# Nanobody substitutions against exodeoxyribonuclease III

Target, exodeoxyribonuclease III from Betaproteobacteria: MKIATWNVNSIKVRLEHLIKWMDLARIDAVVLQETKTVDELFPLAELQAAGFDAVFLGQKTYNGVALVTRKNTIRSVSDVVYNIPGYPDEQKRMIAADIKHVSGTKLRFAGVYVPNGTELGSNRYLYKLDWMSALTTWVREQLQSKTPLVLAGDFNVAPTDADVWDPEAWKGNLLVSPPEREAFERLIKAGLVDTWSLGLHAPETYSWWDYRQAGFEKNHGLRIDHVLASFDIAERIGEVTIDTVPRAWEKPSDHAPVVVVID

Starting nanobody (both chains are numbered sequentially): QVQLQESGGGLVQPGGSLRLSCAASGSTSRIIRNGWYRQAPGKQRELVAAIAIGGRTRYADSVKGRFTISRDNAKNTVYLQMNSLKPEDTAVYYCTAHAFGEVHEYWGQGTQVTVSS

Predicted complex (target, then binder):
């Protein structure tokens, strides 16, 4: 089973990229971020015509999340959760569901778009930290289940200096500040593993590059897109990759998808 | 909470072999990945081999076919078998462990490997 996370930076703009990529990479299920569309305008019919199904939670202009599944290989999608239960929020940032693969594998797949935070010490930064705390509470509740959890998304946090192209220049900045890294560490400590840590990767491997100043060409990136897994699925994690192929396409998202093979 | 101790380093001629060992103690049941890094003088530390909890191994291209990582779970020990050694393999070798629920790795103190005639 191949699962993924991808911040598509508008599903309408990237719809053809998404369909092409899911076929090329043989993706069974993907959680999307920054869909940037209200639910009534989500391109469900086009995805269904291409052999996929979806659940989604969106809003105009900003944010939005979705779970897109391959009909032939994902036999069911159930128990859908929209945003963090017990944390009222108008911003559309989380979707989760139980998925069953044709191999018999069942897991809870959660997709998140963690707040960017905008500026250190701002109200949006404090909202980011509060949102991450609420997520951690929900994750602890999910980990009481026998169903394995996979939590994936754009976390807007580079967890270590190895995840930053110039850690000295970035020191103390948004996305790498101690409070943000500590919030991510608490999430991991709740009972998750960053699946990236299970493999061997070339140095300077990232998931996001600014469009400006030739960031992708210069590899001036961060690793801020992650796939986290509960311990009971961690033994089955095979290959973990950041697929830069779509990032090199015309009019790409500024993010690359992160792909995990579950054996 | 996890402590790592390397052994088996030393001086060897080009074309020779060494076996490095890394004994783990403490909270070893939480280890989900072990690795071997090396650092030559004036160079960046590089990951050369890794073994994950499911037994999957990975190797840097520079050591593929010459180095083999293995783990004895009963002894909480990880091995690096290094064959066909080259002068370019001269470095301090560090073993690492990544524990479940933690972001950062544990590091041993390192063992010197010198490949020289």
């Amino acid at each position: 089973m191949k699962i993924a996370t991808w911040n598509v930076n508008s599903i309408k703009v990237r719809l053809e990229h998404l369909i092409k990529w899911m076929d090329l990479a043989r993706i069974d299920a993907v959680v999307l971020q920054e869909t940037k569309t209200v639910d009534e305008l989500f391109p469900l019919a086009e995805l269904q015509a291409a052999g996929f199904d979806a659940v989604f939670l969106g809003q105009k202009t900003y944010n939005g999340v979705a779970l897109v599944t391959r009909k032939n290989t994902i036999r069911s999608v159930s128990d859908v959760v929209y945003n963090i239960p017990g944390y009222p929020d108008e911003q559309k940032r989380m979707i989760a569901a139980d998925i069953k693969h044709v191999s018999g594998t069942k897991l809870r797949f959660a997709g998140v778009y963690v707040p960017n935070g905008t500026e250190l010490g701002s109200n949006r930064y404090l909202y980011k930290l509060d949102w991450m705390s609420a997520l951690t509470t929900w994750v602890r509740e999910q980990l009481q289940s026998k169903t394995p959890l996979v939590l994936a998304g754009d976390f807007n946090v580079a967890p270590t200096d190895a995840d930053v192209w110039d850690p000295e220049a970035w020191k103390g900045n948004l996305l790498v500040s101690p409070p943000e890294r500590e919030a991510f560490e608490r999430l991991i400590k709740a009972g998750l593993v960053d699946t990236w840590s299970l493999g061997l990767h070339a140095p300077e491997t990232y998931s996001w590059w600014d469009y400006r100043q030739a960031g992708f060409e210069k590899n001036h990136g961060l690793r801020i897109d992650h796939v986290l897994a509960s311990f009971d699925i961690a033994e089955r994690i095979g290959e973990v990759t950041i697929d830069t192929v779509p990032r090199a396409w015309e009019k790409p998202s500024d993010h690359a998808p992160v792909v995990v093979v579950i054996d | 909470q996890v402590q790592l101790q390397e052994s088996g380093g030393g001086l060897v001629q080009p074309g020779g072999s060494l076996r490095l060992s890394c004994a783990a103690s403490g909270s070893t049941s939480r280890i989900i990945r072990n690795g071997w890094y090396r650092q030559a003088p004036g160079k960046q530390r590089e990951l050369v081999a890794a073994i994950a909890i499911g037994g999957r191994t990975r190797y840097a291209d520079s050591v593929k076919g010459r180095f083999t990582i293995s783990r004895d779970n009963a002894k909480n020990t990880v091995y690096l078998q290094m064959n066909s050694l080259k002068p370019e393999d001269t470095a301090v070798y560090y073993c690492t462990a990544h524990a479940f629920g933690e972001v950062h790795e544990y590091w041993g103190q390192g063992t010197q490997v010198t490949v020289s005639s």

All structures and binding outcomes here are predicted rather than measured.

## Round 1

What does R33G+A50V+R56K+Y59D do to affinity for the target?

Prediction: It leaves affinity about the same, so the starting design remains the reference. In the binder's CDR1, Gly33 gives up arginine's hydrogen bonds to the backbone of target Ser197 and Gly199. In CDR2, Val50 packs against target Gly199, Lys56 keeps the salt bridge to target Asp263, and Asp59 makes no lasting contact. Gains may offset losses.

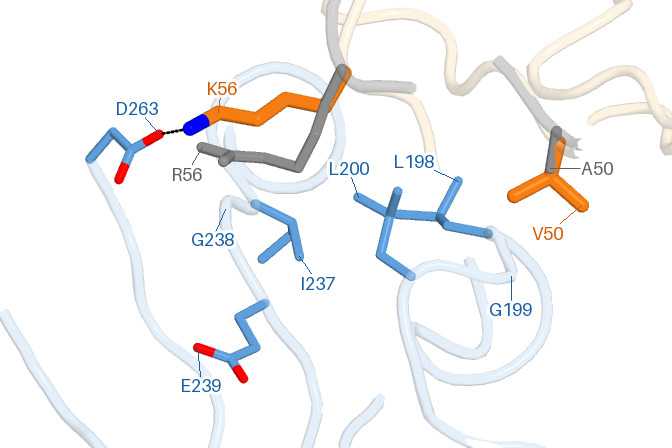
R56K and A50V near target Gly199, Leu200 and Asp263, with old side chains gray, new ones orange and target residues blue. These views use one predicted model apiece and draw its polar contacts as dashes; a bond that most other predictions lack is treated as absent in the text.

## Round 2

What happens to affinity when R33F is introduced?

Prediction: Affinity falls sharply, and the reference stands. Phenylalanine cannot make binder Arg33's hydrogen bonds, and no reliable bound arrangement emerges. Since glycine is tolerated here, albeit alongside other substitutions, the rigid ring may be the greater problem.

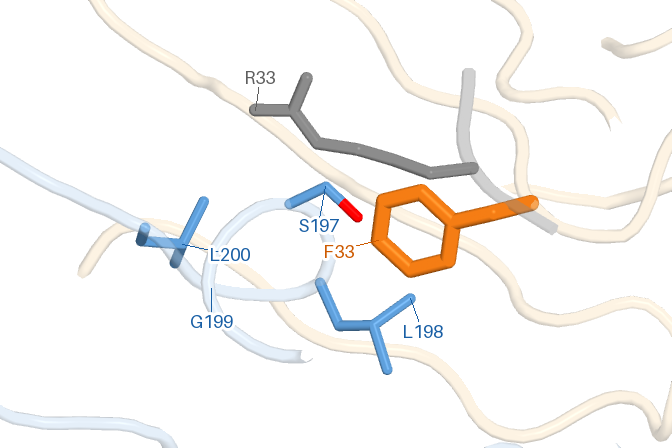
R33F beside target Ser197, Leu198 and Gly199.

## Round 3

Is it true that the Y59F variant binds more poorly than the reference?

Prediction: No, binding is comparable, and Tyr59 stays. This binder position only grazes target Leu200 with either ring, so the hydroxyl seems to contribute little.

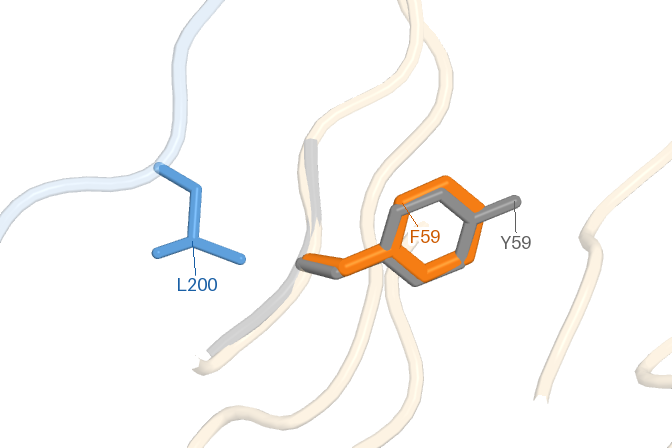
Y59F near target Leu200.

## Round 4

After I53E+R56N+R58W+G101Y, how well does the nanobody bind?

Prediction: Probably far less well, and the set is dropped. Without a dependable pose, the new contacts are unknown. Binder Ile53 normally lies against target Phe231 and Glu235, where glutamate could bring repulsion, and Asn56 lacks the charge to pair with target Asp263. The bulkier binder residues Trp58 and Tyr101 could also contribute.

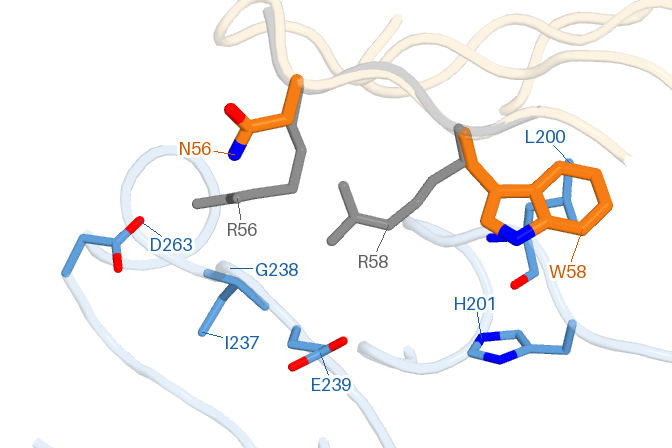
R58W and R56N, overlaid on the reference pose, near target Leu200, Gly238 and Asp263.

## Round 5

What does H98L do to affinity?

Prediction: It raises affinity, and this variant becomes the reference. In the binder's CDR3, His98 rests against target Ser197, whereas Leu98 hardly reaches it. Meanwhile, binder Ala52 gains contact with target Leu198. The nanobody may settle differently, but the contacts at position 98 do not explain the gain.

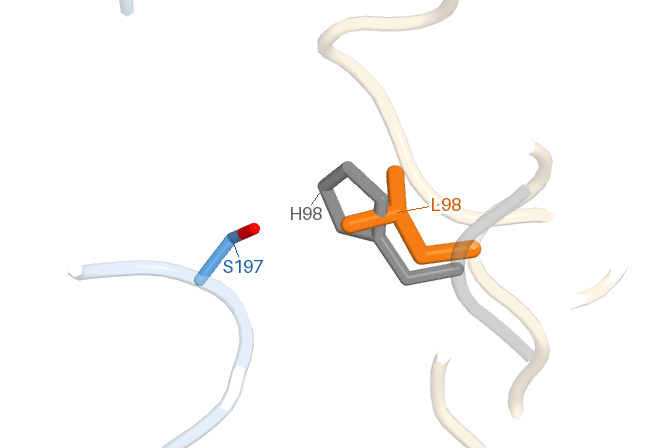
H98L beside target Ser197.

## Round 6

What happens to affinity when A52V is introduced?

Prediction: Affinity rises, and Val52 joins the reference. Alanine at this CDR2 position touches target Leu198, while valine also reaches Leu200. Binder Ile53 gains contact with Leu198 too. Fuller nonpolar packing plausibly outweighs the losses, which include binder Arg33's hydrogen bond to target Gly199 and binder Arg58's salt bridge to target Glu239.

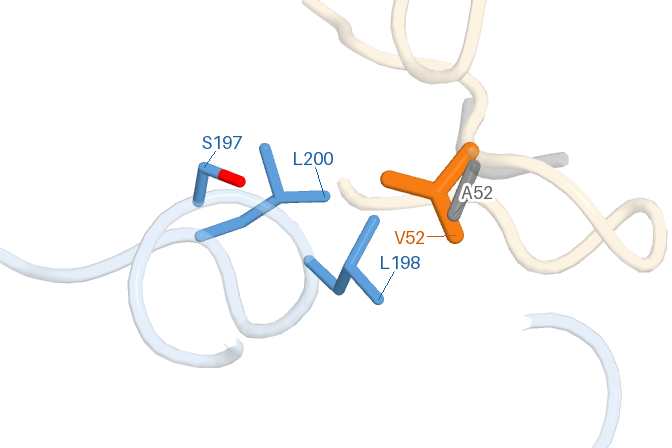
A52V beside target Leu198 and Leu200.

## Round 7

Is it true that R30I+G54K+G55D+R58M binds more poorly than the reference?

Prediction: No, it binds more strongly, and all four substitutions carry forward. In the binder, Ile30 keeps arginine's contact with target Phe231, Lys54 adds a salt bridge to target Glu235, and Asp55 has no stable partner. Met58 trades a hydrogen bond to the target's Leu200 backbone for packing along Leu198, Gly199 and Leu200. Both charge pairing and nonpolar contact could help, but neither is tested alone.

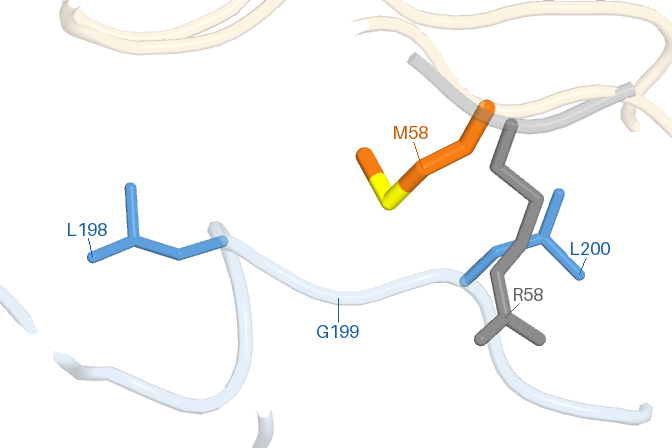
R58M against target Leu198, Gly199 and Leu200.

## Round 8

After K54Y+R56T+M58F+G101D, how well does the nanobody bind?

Prediction: Probably much less well, so the reference is unchanged. Binder Tyr54 replaces the salt bridge to target Glu235 with a hydrogen bond, and binder Phe58 misses target Leu198. Binder Thr56 loses arginine's hydrogen bonds to the backbone of target Leu198 and Ile237, perhaps because it is too short. A new salt bridge from binder Asp101 to target Lys189 apparently cannot compensate.

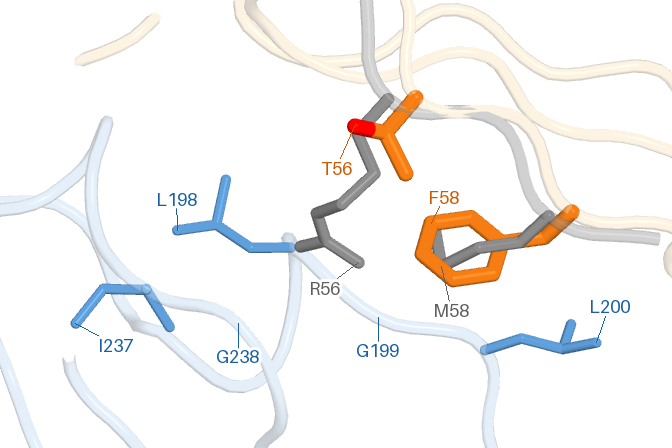
M58F and R56T near target Leu198, Leu200 and Ile237.

## Round 9

What does L98Y do to affinity?

Prediction: It reduces affinity, so Leu98 stays. Binder Tyr98 restores contact with target Ser197, yet, like histidine, fares worse than leucine. The position may suit an aliphatic side chain better than a polar ring.

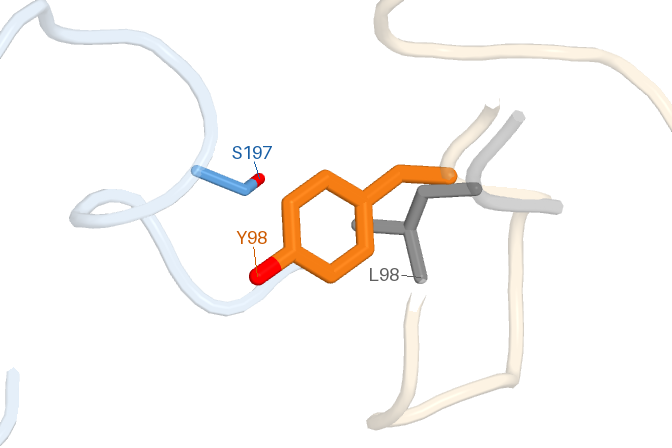
L98Y beside target Ser197.

## Round 10

What happens to affinity when I53F+F100N+G101R+V103I is introduced?

Prediction: Affinity falls, and the set is discarded. Binder Phe53 keeps isoleucine's partners. In CDR3, Asn100 retains target Phe231 but loses Gly191, Leu192 and Val193. Binder Arg101 hydrogen-bonds to the backbone of target Lys189, and binder Ile103 exchanges target Ile188 for Pro159. Polar asparagine may suit this nonpolar patch poorly, though any of the four could be responsible.

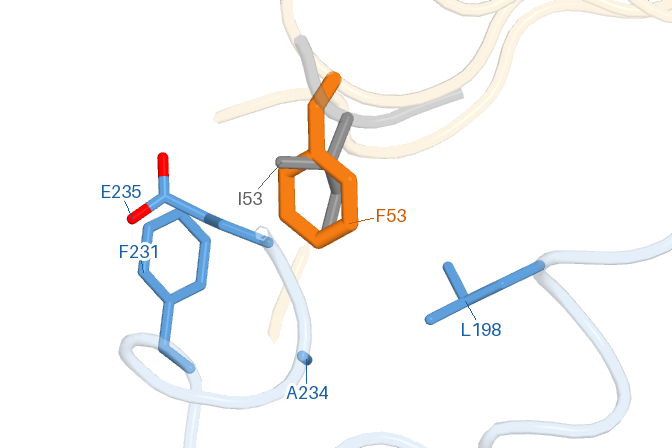
I53F among target Leu198, Phe231, Ala234 and Glu235.

## Round 11

Is it true that the I32A variant binds more poorly than the reference?

Prediction: Yes, it does, and Ile32 is retained. This CDR1 isoleucine packs against target Val193 and Phe231, whereas alanine only brushes Val193 and Leu198. The shorter side chain probably leaves a hydrophobic gap that new CDR3 contacts cannot offset.

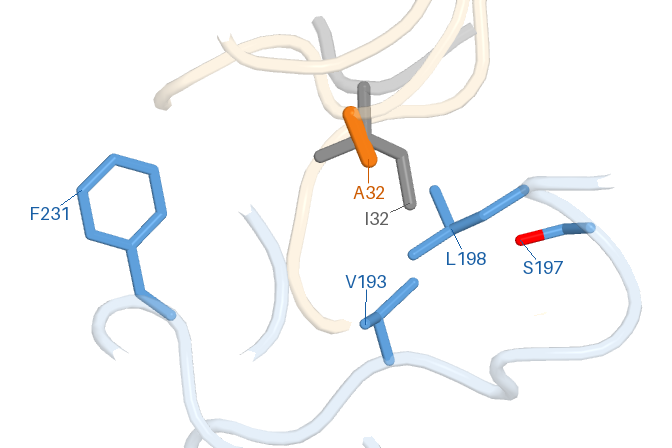
I32A near target Val193, Leu198 and Phe231.

## Round 12

After F100L, how well does the nanobody bind?

Prediction: Probably about as well as before, and Phe100 stays. Binder Leu100 keeps only target Phe231, losing Gly191, Leu192 and Val193. Asparagine loses the same contacts in round 10, so that loss alone is unlikely to explain the earlier decline. Nonpolar character may matter more than reach.

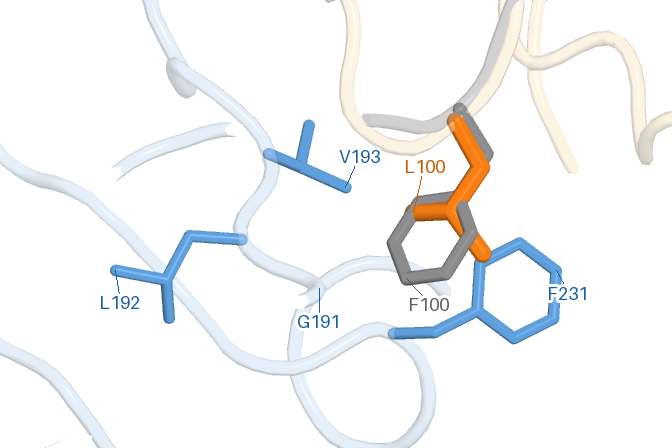
F100L near target Gly191, Leu192, Val193 and Phe231.

## Round 13

What does M58F do to affinity?

Prediction: It makes little difference, and the reference keeps Met58. Both binder side chains lie along target Leu198, Gly199 and Leu200, suggesting room for either hydrophobic shape. The drop in round 8 therefore probably involves the other substitutions.

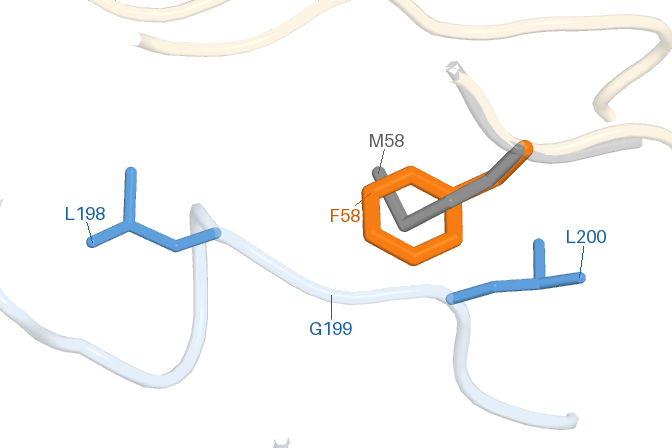
M58F against target Leu198, Gly199 and Leu200.

## Round 14

What happens to affinity when I53L is introduced?

Prediction: Affinity holds steady, and Ile53 remains. Binder Leu53 meets the same target residues, Leu198, Phe231, Ala234 and Glu235, as might be expected of an equally large nonpolar side chain. Binder Ile32 loses touch with Phe231 at no evident cost.

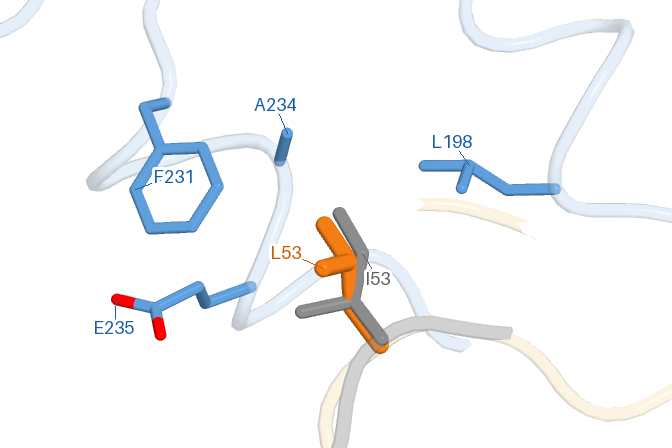
I53L among target Leu198, Phe231, Ala234 and Glu235.

## The resulting design

The best design, from round 7, carries R30I+A52V+G54K+G55D+R58M+H98L. It has a confidently modelled interface and is predicted to bind far better than the starting nanobody.

Final sequence: QVQLQESGGGLVQPGGSLRLSCAASGSTSIIIRNGWYRQAPGKQRELVAAIVIKDRTMYADSVKGRFTISRDNAKNTVYLQMNSLKPEDTAVYYCTALAFGEVHEYWGQGTQVTVSS

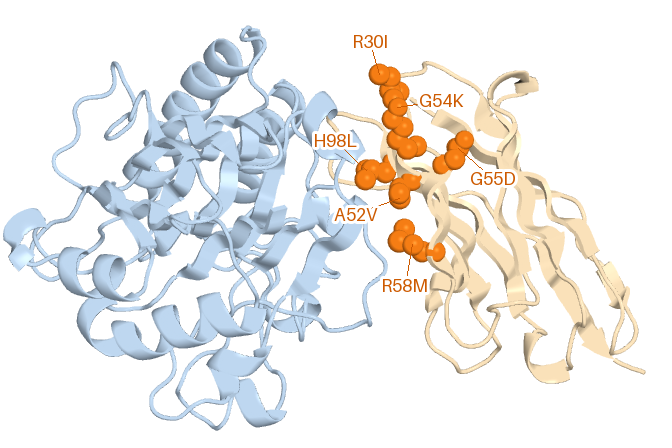
The final complex, with the target pale blue, the binder pale orange and side chains that differ from the start as orange spheres.

## What this target wants

The predictions favor nonpolar coverage of target Val193, Leu198, Leu200 and Phe231. On the binder, that means isoleucine at 32, valine at 52, isoleucine or leucine at 53, methionine or phenylalanine at 58, and phenylalanine or leucine at 100. Leucine is preferred at 98 despite making little contact. Binder Val103 also covers the target helix bearing Phe184 and Ile188.

Long, positively charged side chains appear to suit the polar partners: binder Arg33 and Arg56 reach the target backbone, and binder Lys54 pairs with target Glu235, though their individual contributions are unresolved.

The predictions disfavor phenylalanine at binder position 33, alanine at 32, and histidine or tyrosine at 98. Glutamate at 53, short polar residues at 56, asparagine at 100 and replacements for Gly101 warrant caution, but appear only in combinations.